# Design review: a minibinder for a DUF3788 family protein

The target is a DUF3788 family protein from a Thermoplasmata archaeon.

Target sequence: MTEQRDKFRLANPYQAEGVPPGPDSPRAKLPVPHRQVWAALQDGLRNLPRVRESVLWCGEGWRWAWQYSYGDRQLAFLIPSEVGVSAVLVVDDDLLDPLMEHEGMTPSIRNLVECSEPKGASRRCWTPVIDVDTARNFLNAARGLVEIIRSH

Starting binder sequence: MSKFSKELVKELRKLLKEVDKLLEFIEREYRPIMEPDDFQYFKKAIVLMKSAVQEMIEAAKADTPDSPEKIASQFNSFLTAGAQAIKVLEVFNQ

The two are predicted to dock like this:
């Protein structure tokens, strides 16, 4: 890993474990091009049925991240950075096949999931989110997961 | 499907083929020389380009009143993802 790549990951502006950011802080703190993307992602995830948001320290790699959960299931993370917003979709193993067969499946969702590595009983599907349209694609995936969880 | 939509799908399939060639190229030429996390970011930006082209193809094949707006939006995403990939290369070459 190059030093510039480490800075790219560590460009998360919330660097101090003892200083939790306010839940809405990135809407004003991120560079202007990234604020709209963050707001779209955050609003979309907050609007999902029964989804909870929490701001937590995820270690030196991710630093402060915004976690979204449905009950005991992790659903997503948003990771702020000055170089761009990253989002993570958490797909538990039991939801993978239903998601890939879900009627709302798109090439963007399929590529997100298929290009992701399994980790334990789930996969964490990381992606940069470069504009509002890629945010919408991510949100469609998260919505699909919630629909699957809610239907059984 | 209209004649215009058929011609557009044809051109988008050519573009998709070029993006797949780019993915093969970066796997061969950049994976061995980039840090793994840097390479993954680079590749993911190009996967976003691929996804945008695939969304454009599906919208063009669907040929609904909403298709032109969906295609234009995904073309902008294609360009933005390409710009991000170029930015990664600029950082790598410094």
């Amino acid at each position: 890993m190059t030093e510039q790549r480490d800075k790219f990951r560590l460009a998360n502006p919330y660097q101090a474990e003892g200083v939790p950011p306010g839940p809405d802080s990135p809407r004003a703190k991120l560079p202007v091009p990234h604020r709209q993307v963050w707001a779209a992602l955050q609003d979309g995830l907050r609007n999902l049925p029964r989804v909870r948001e929490s701001v937590l320290w995820c270690g030196e790699g991710w630093r402060w991240a915004w976690q979204y959960s449905y009950g005991d299931r992790q659903l997503a993370f948003l990771i702020p950075s000055e170089v761009g917003v990253s989002a993570v979709l958490v797909v538990d193993d039991d939801l993978l096949d239903p998601l890939m067969e879900h009627e709302g499946m798109t090439p963007s969702i399929r590529n997100l999931v298929e290009c992701s590595e399994p980790k334990g009983a789930s996969r964490r599907c990381w992606t940069p989110v470069i504009d509002v349209d890629t945010a919408r694609n991510f949100l469609n995936a998260a919505r699909g997961l919630v629909e699957i969880i809610r239907s059984h | 499907m209209s004649k215009f939509s058929k011609e557009l799908v044809k051109e988008l399939r050519k573009l998709l083929k070029e993006v797949d060639k780019l993915l093969e190229f970066i796997e061969r030429e950049y994976r061995p020389i980039m840090e793994p996390d840097d390479f993954q970011y680079f590749k993911k930006a190009i996967v976003l380009m691929k996804s945008a082209v695939q969304e454009m193809i599906e919208a063009a094949k669907a040929d609904t009143p909403d298709s032109p707006e969906k295609i234009a939006s995904q073309f902008n995403s294609f360009l933005t993802a390409g710009a991000q990939a170029i930015k990664v290369l600029e950082v790598f070459n410094q």

No measurements stand behind these structures or binding outcomes; all are computed predictions.

## 1. E35D+E55R+Q74E

The E35D+E55R+Q74E mutant is predicted to be a far worse binder than the starting design, which remains the incumbent. In the binder's second helix, Glu55 originally hydrogen-bonds to target Thr106 and Ser108 and rests against Pro107. Binder Glu35 has no stable partner, and Gln74 only grazes target Asp133.

The mutant cannot be placed reliably, so its contacts are unknown. Arginine cannot accept hydrogen bonds as glutamate does, and binder Glu74 may repel target Asp133, but neither explanation is tested separately.

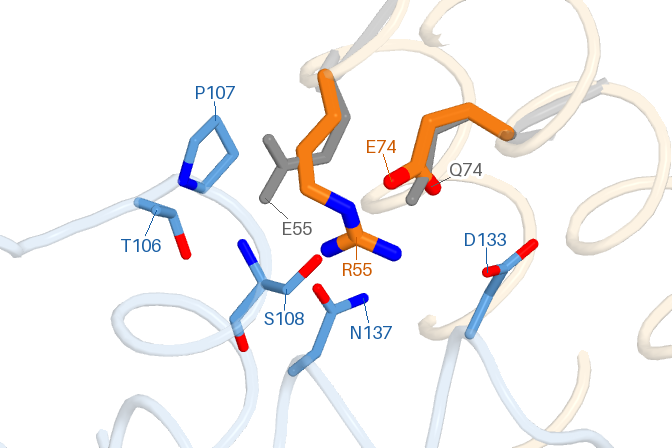
E55R+Q74E overlaid on the earlier pose near target Thr106, Pro107, Ser108 and Asp133, with old side chains gray, new ones orange and target residues blue. Throughout, dashed lines are the polar contacts of just the one model drawn; a bond that most other predictions lack is treated as absent in the text.

## 2. A45L+D66E

With A45L+D66E, the modelled complex binds far more tightly, and this mutant becomes the incumbent. In binder helix 2, Ala45 makes no lasting contact, whereas Leu45 reaches target Pro128, a suitably nonpolar partner. Binder position 66, in helix 3, stays out of contact.

The pose also shifts. Binder Asp37 gains a hydrogen bond to target Trp62 and contact with Trp126, while binder Asp38 bonds to the backbone of target Arg9. Binder Lys44 loses its bond to the backbone of target Trp126, and binder Tyr41 and Gln54 give up some packing. The leucine plausibly contributes, though the two mutations are not separated.

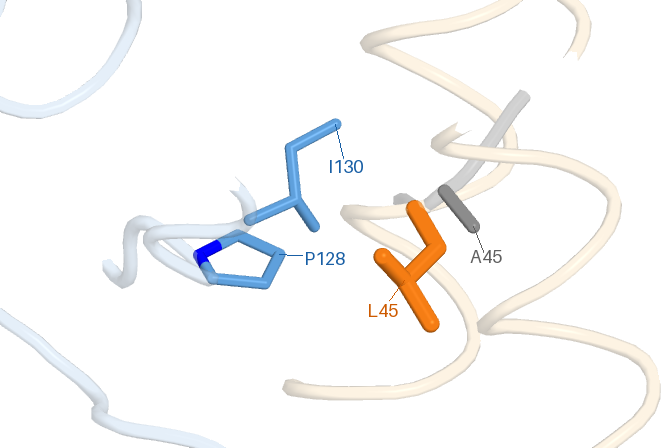
A45L beside target Pro128 and Ile130.

## 3. F42L+K43R+V47P

With F42L+K43R+V47P, affinity is expected to fall sharply, and the incumbent stays. All three positions lie in binder helix 2, but only Val47 has steady contacts, against target Asn111, Leu112 and Cys115. No dependable pose emerges for the mutant. Replacing binder Phe42 could disturb internal packing, or proline could bend the helix unfavorably in this sequence; the blame cannot be assigned.

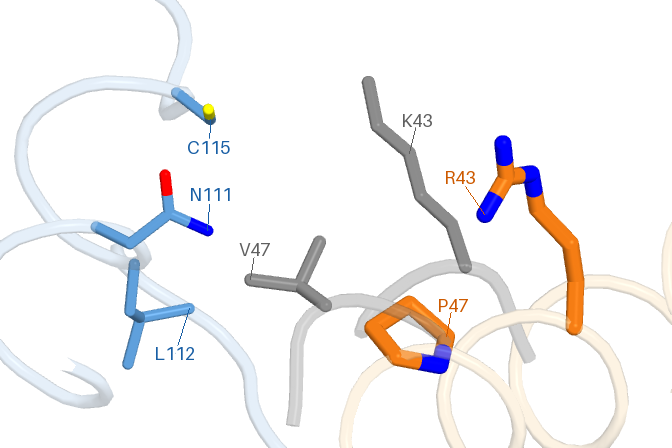
K43R+V47P near target Asn111, Leu112 and Cys115.

## 4. K44G+S51G+E69A

The K44G+S51G+E69A mutant is computed to be a better binder than the incumbent and replaces it. Binder Lys44 lies across target Leu112, Cys115, Trp126 and Pro128, while binder Ser51 meets target Ser108 and hydrogen-bonds to Asn111. The glycines that replace them only skim these surfaces, and binder position 69 in helix 3 has no partner either way.

The gain therefore comes with less side-chain contact. Removing a charged side chain from a largely nonpolar patch may help, or helix 2 may seat more comfortably with less bulk.

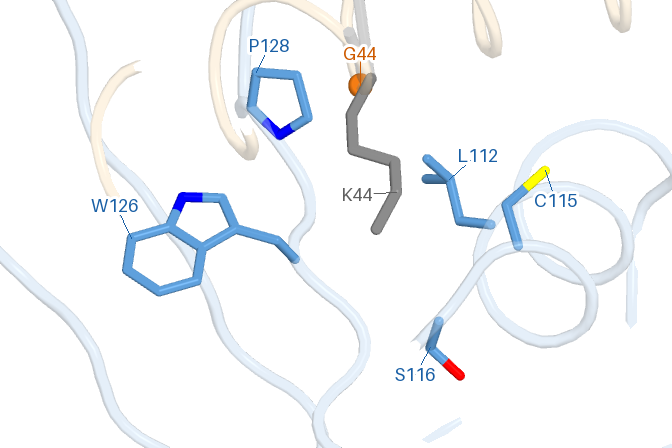
K44G facing target Leu112, Cys115, Trp126 and Pro128.

## 5. G44Y

The G44Y complex is predicted to bind far less tightly than the incumbent, so glycine stays. Where binder Gly44 makes only glancing contact, tyrosine presses against target Leu112, Cys115, Trp126 and Pro128 and hydrogen-bonds to the Cys115 backbone. An aromatic ring suits this patch chemically, so the likely problem is insufficient room between helix and target.

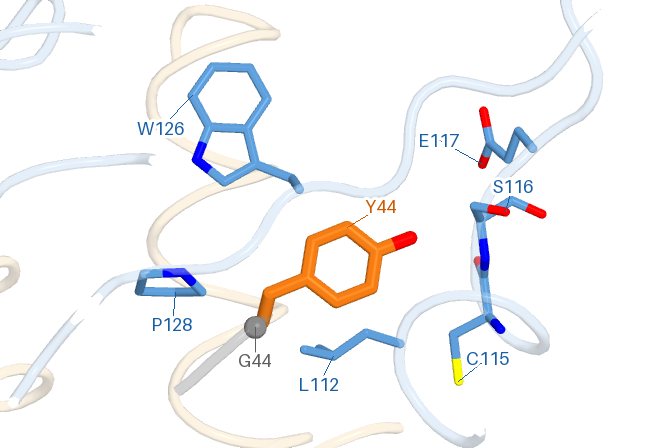
G44Y among target Leu112, Cys115, Trp126 and Pro128.

## 6. E35D+L45A+S73R

With E35D+L45A+S73R, predicted affinity stays about level, and the incumbent is kept. Shortening the binder's loop residue Glu35 removes a salt bridge to target Arg9, but also a close approach to the like-charged Asp6. Binder Ala45 retains only a trace of leucine's contact with target Pro128. Meanwhile, binder Arg73 brushes target Asp133, and binder Lys87 gains contact with target Val83. These effects may cancel, but leucine at binder position 45 appears dispensable in this combination.

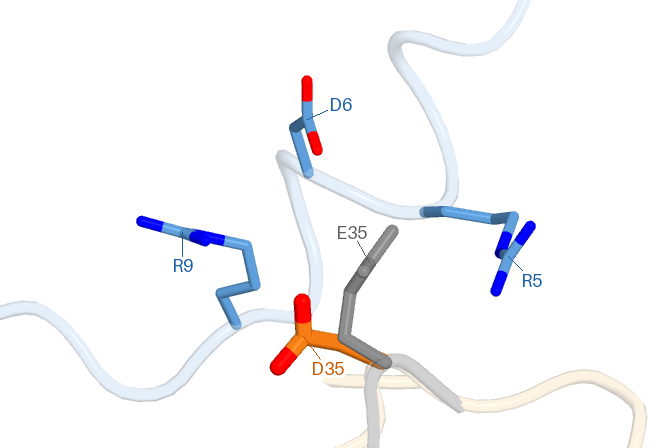
E35D near target Arg5, Asp6 and Arg9.

## 7. D37E+G51Q+K87S

The D37E+G51Q+K87S mutant is modelled as a worse binder than the incumbent and is dropped. In binder helix 2, Glu37 touches target Gly61, Trp62 and Trp126 but lacks aspartate's hydrogen bond to Trp62. Binder Gln51 fills the space glycine leaves by target Pro107 and Ser108 and bonds to Asn111. In helix 3, binder Ser87 loses lysine's faint contact with target Val83. Crowding at binder position 51 is one possible cause.

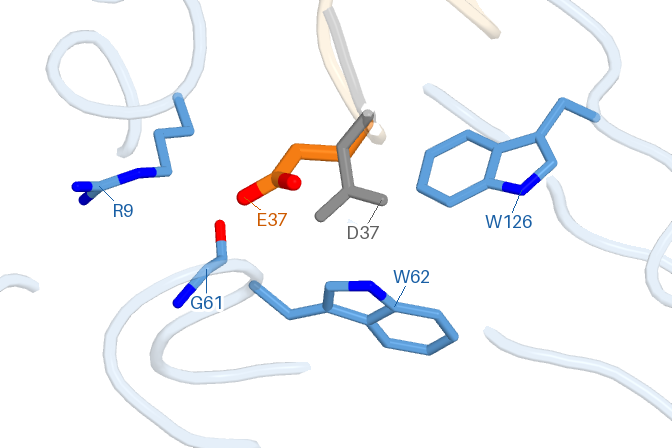
D37E beside target Gly61, Trp62 and Trp126.

## 8. K43Q

The K43Q complex is computed to bind about as tightly as the incumbent, which stays. Binder Lys43 grazes target Cys115, and glutamine settles against it more fully. Neither that added contact nor the lost charge seems to matter much here.

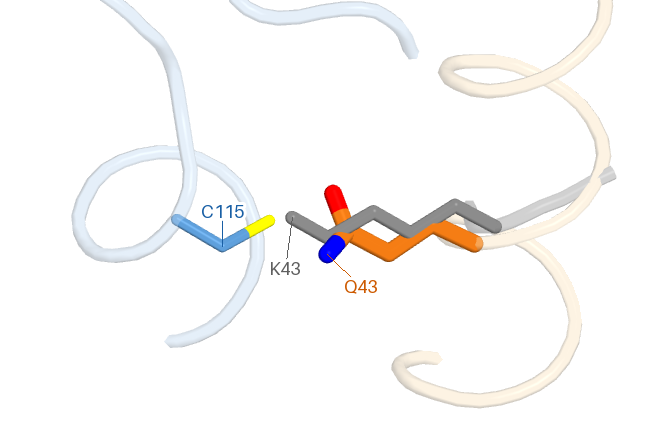
K43Q next to target Cys115.

## 9. V47P

With V47P alone, affinity is expected to increase, and the mutant becomes the incumbent. Binder Pro47 keeps valine's contacts with target Asn111 and Leu112, and its backbone now accepts a hydrogen bond from Asn111. Binder Lys43 gains a bond to the backbone of target Cys115, and binder Lys50 reaches target Asn111.

Proline interrupts helical hydrogen bonding, and a local adjustment may improve the fit here. Mutant 3 carries the same proline, but alongside F42L+K43R and without the two glycines, so its effect may depend on its neighbors.

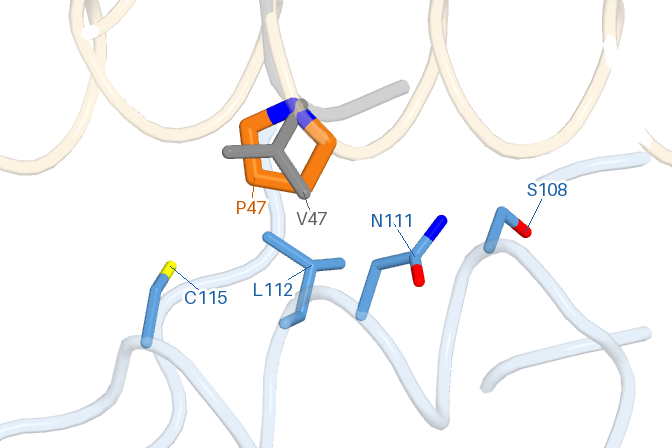
V47P near target Ser108, Asn111, Leu112 and Cys115.

## 10. R31K+E35N

The R31K+E35N mutant is predicted to be about as good a binder as the incumbent and is not adopted. In binder helix 1, lysine preserves Arg31's salt bridge to target Glu117, suggesting that either positive side chain serves. Binder Asn35 sits more firmly against target Arg9 than glutamate does, without evident benefit.

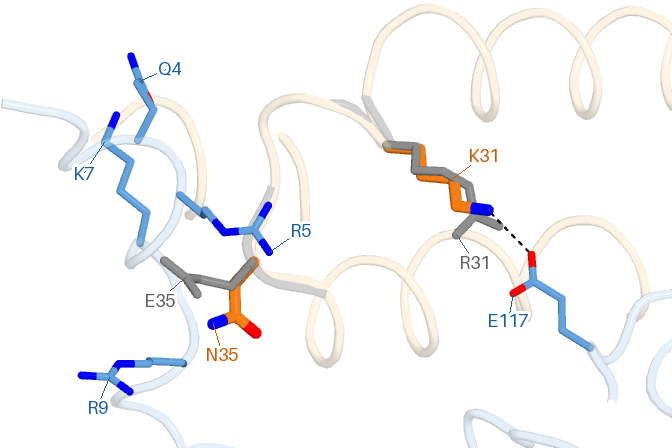
R31K+E35N with target Arg5, Arg9 and Glu117.

## 11. R31K+G44A+G51S

With R31K+G44A+G51S, the modelled complex binds far less tightly, and the incumbent stands. Binder Lys31 again pairs with target Glu117. In place of the glycines' light contacts, binder Ala44 bears on target Trp126 and Pro128, and binder Ser51 on target Pro107 and Ser108.

Some packing appears elsewhere, but hydrogen bonds vanish between binder Asp38 and target Leu10, and between binder Pro47 and target Asn111. Since R31K is tolerated in mutant 10, even small side chains at one or both glycine sites probably disturb how the helix sits.

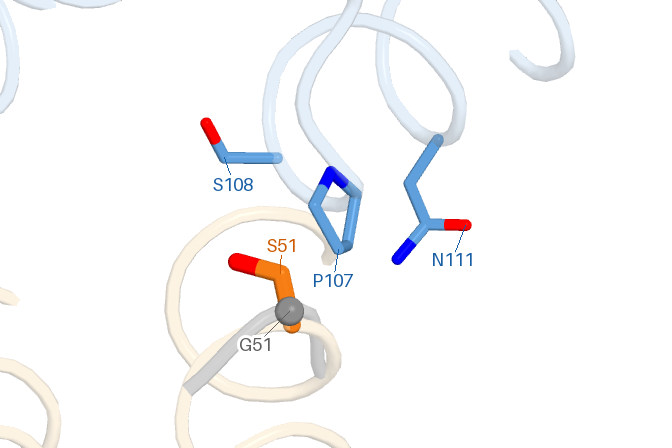
G51S facing target Pro107, Ser108 and Asn111.

## 12. E35Q+Q40E

With E35Q+Q40E, computed affinity hardly moves, and the incumbent remains. Binder position 35 still skims target Arg5 and Arg9, and binder Glu40, in helix 2, leans on target Trp126 as glutamine does. Exchanging these similarly shaped side chains preserves the contacts despite relocating a charge.

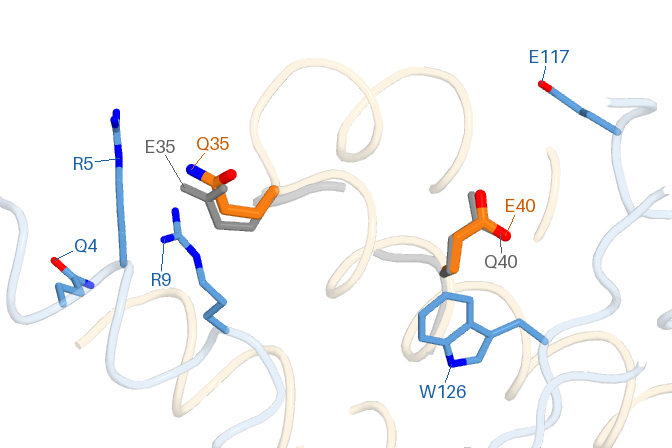
E35Q+Q40E near target Arg5, Arg9 and Trp126.

## 13. K14E+E35D+A83S

The K14E+E35D+A83S mutant is expected to bind about as well as the incumbent and is not carried forward. Binder positions 14 in helix 1 and 83 in helix 3 have no stable target partner before or after. Binder Asp35 loses only glutamate's marginal contact with target Arg5 and Arg9, which fits the neutral result.

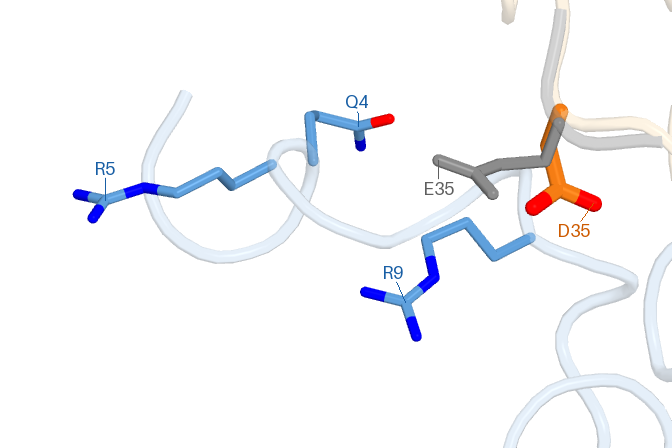
E35D with target Gln4, Arg5 and Arg9.

## 14. G44I

The G44I complex is predicted to bind far less tightly than the incumbent, so glycine is retained. Isoleucine turns light contact into firm packing against target Leu112, Cys115 and Pro128. However, binder Arg31 loses its salt bridge to target Glu117, and binder Asp37 leaves target Trp62 for a salt bridge with Arg9. These distant changes suggest that added bulk displaces the binder, even when it is hydrophobic.

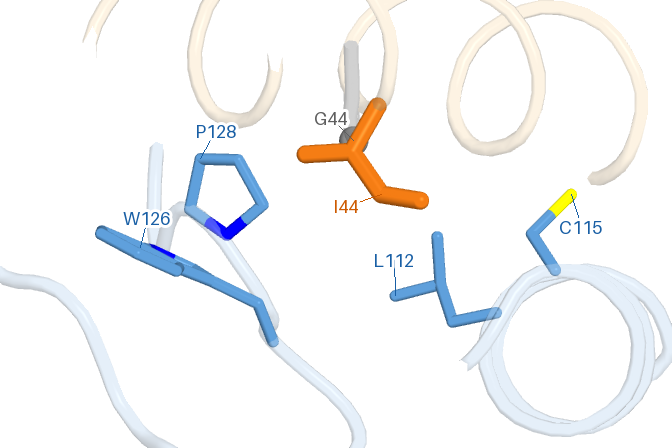
G44I among target Leu112, Cys115, Trp126 and Pro128.

## 15. D37T

With D37T, affinity is expected to stay about the same, and the incumbent holds. Binder Thr37 keeps aspartate's contact with target Trp126 but loses the hydrogen bond and packing with Trp62. Binder Asp38 also releases target Arg9. The contacts do not explain why these losses cost so little.

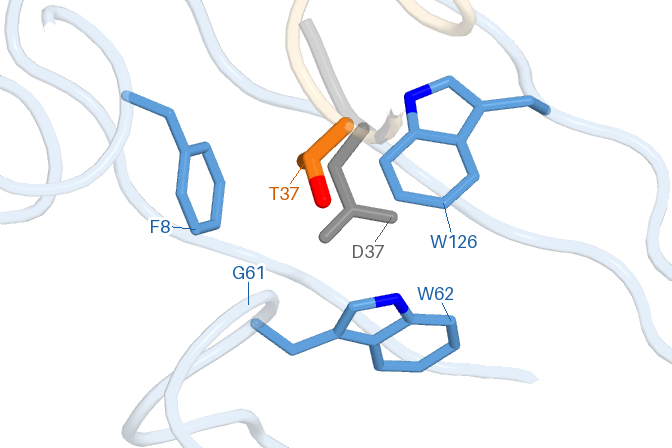
D37T near target Phe8, Gly61, Trp62 and Trp126.

## The final design and what the target favors

Mutant 9 is the best overall, with far stronger predicted binding than the start. It carries K44G+A45L+V47P+S51G+D66E+E69A.

Final binder sequence: MSKFSKELVKELRKLLKEVDKLLEFIEREYRPIMEPDDFQYFKGLIPLMKGAVQEMIEAAKADTPESPAKIASQFNSFLTAGAQAIKVLEVFNQ

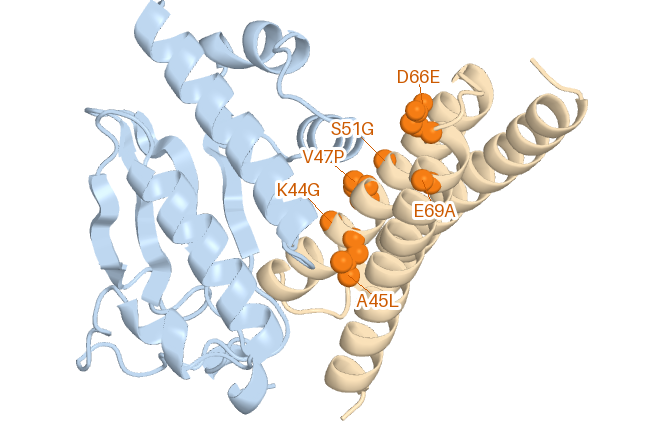
The final complex, with the target pale blue, the binder pale orange and side chains that differ from the start as orange spheres.

The predictions favor an interface carried by binder helix 2, with glycine at position 44 opposite target Leu112, Trp126 and Pro128. Glycine also appears preferable at binder position 51, although it is never varied alone. With both present, binder Pro47 is favored over valine beside target Asn111.

Hydrophobic binder residues Tyr41, Leu45 and Leu48 cover target Pro128, with binder Leu48 extending to target Ile130 and Thr134. Around them, the model pairs a positive residue at binder position 31 with target Glu117, binder Asp38 with the backbone of target Arg9 and Leu10, and binder Gln54 with target Asn111. Helix 3 adds binder Thr80 and Gln84 against target Ile130. Of these binder positions, only 31 and 45 are varied, so the others' preferences are inferred from structure.

Binder positions 35, 37, 40 and 43 accept some polar replacements with little predicted change, while reversing the charge of Glu55 deserves caution. Above all, the predictions favor leaving the glycine sites unfilled: tyrosine or isoleucine at binder position 44 adds local contact but greatly weakens computed binding.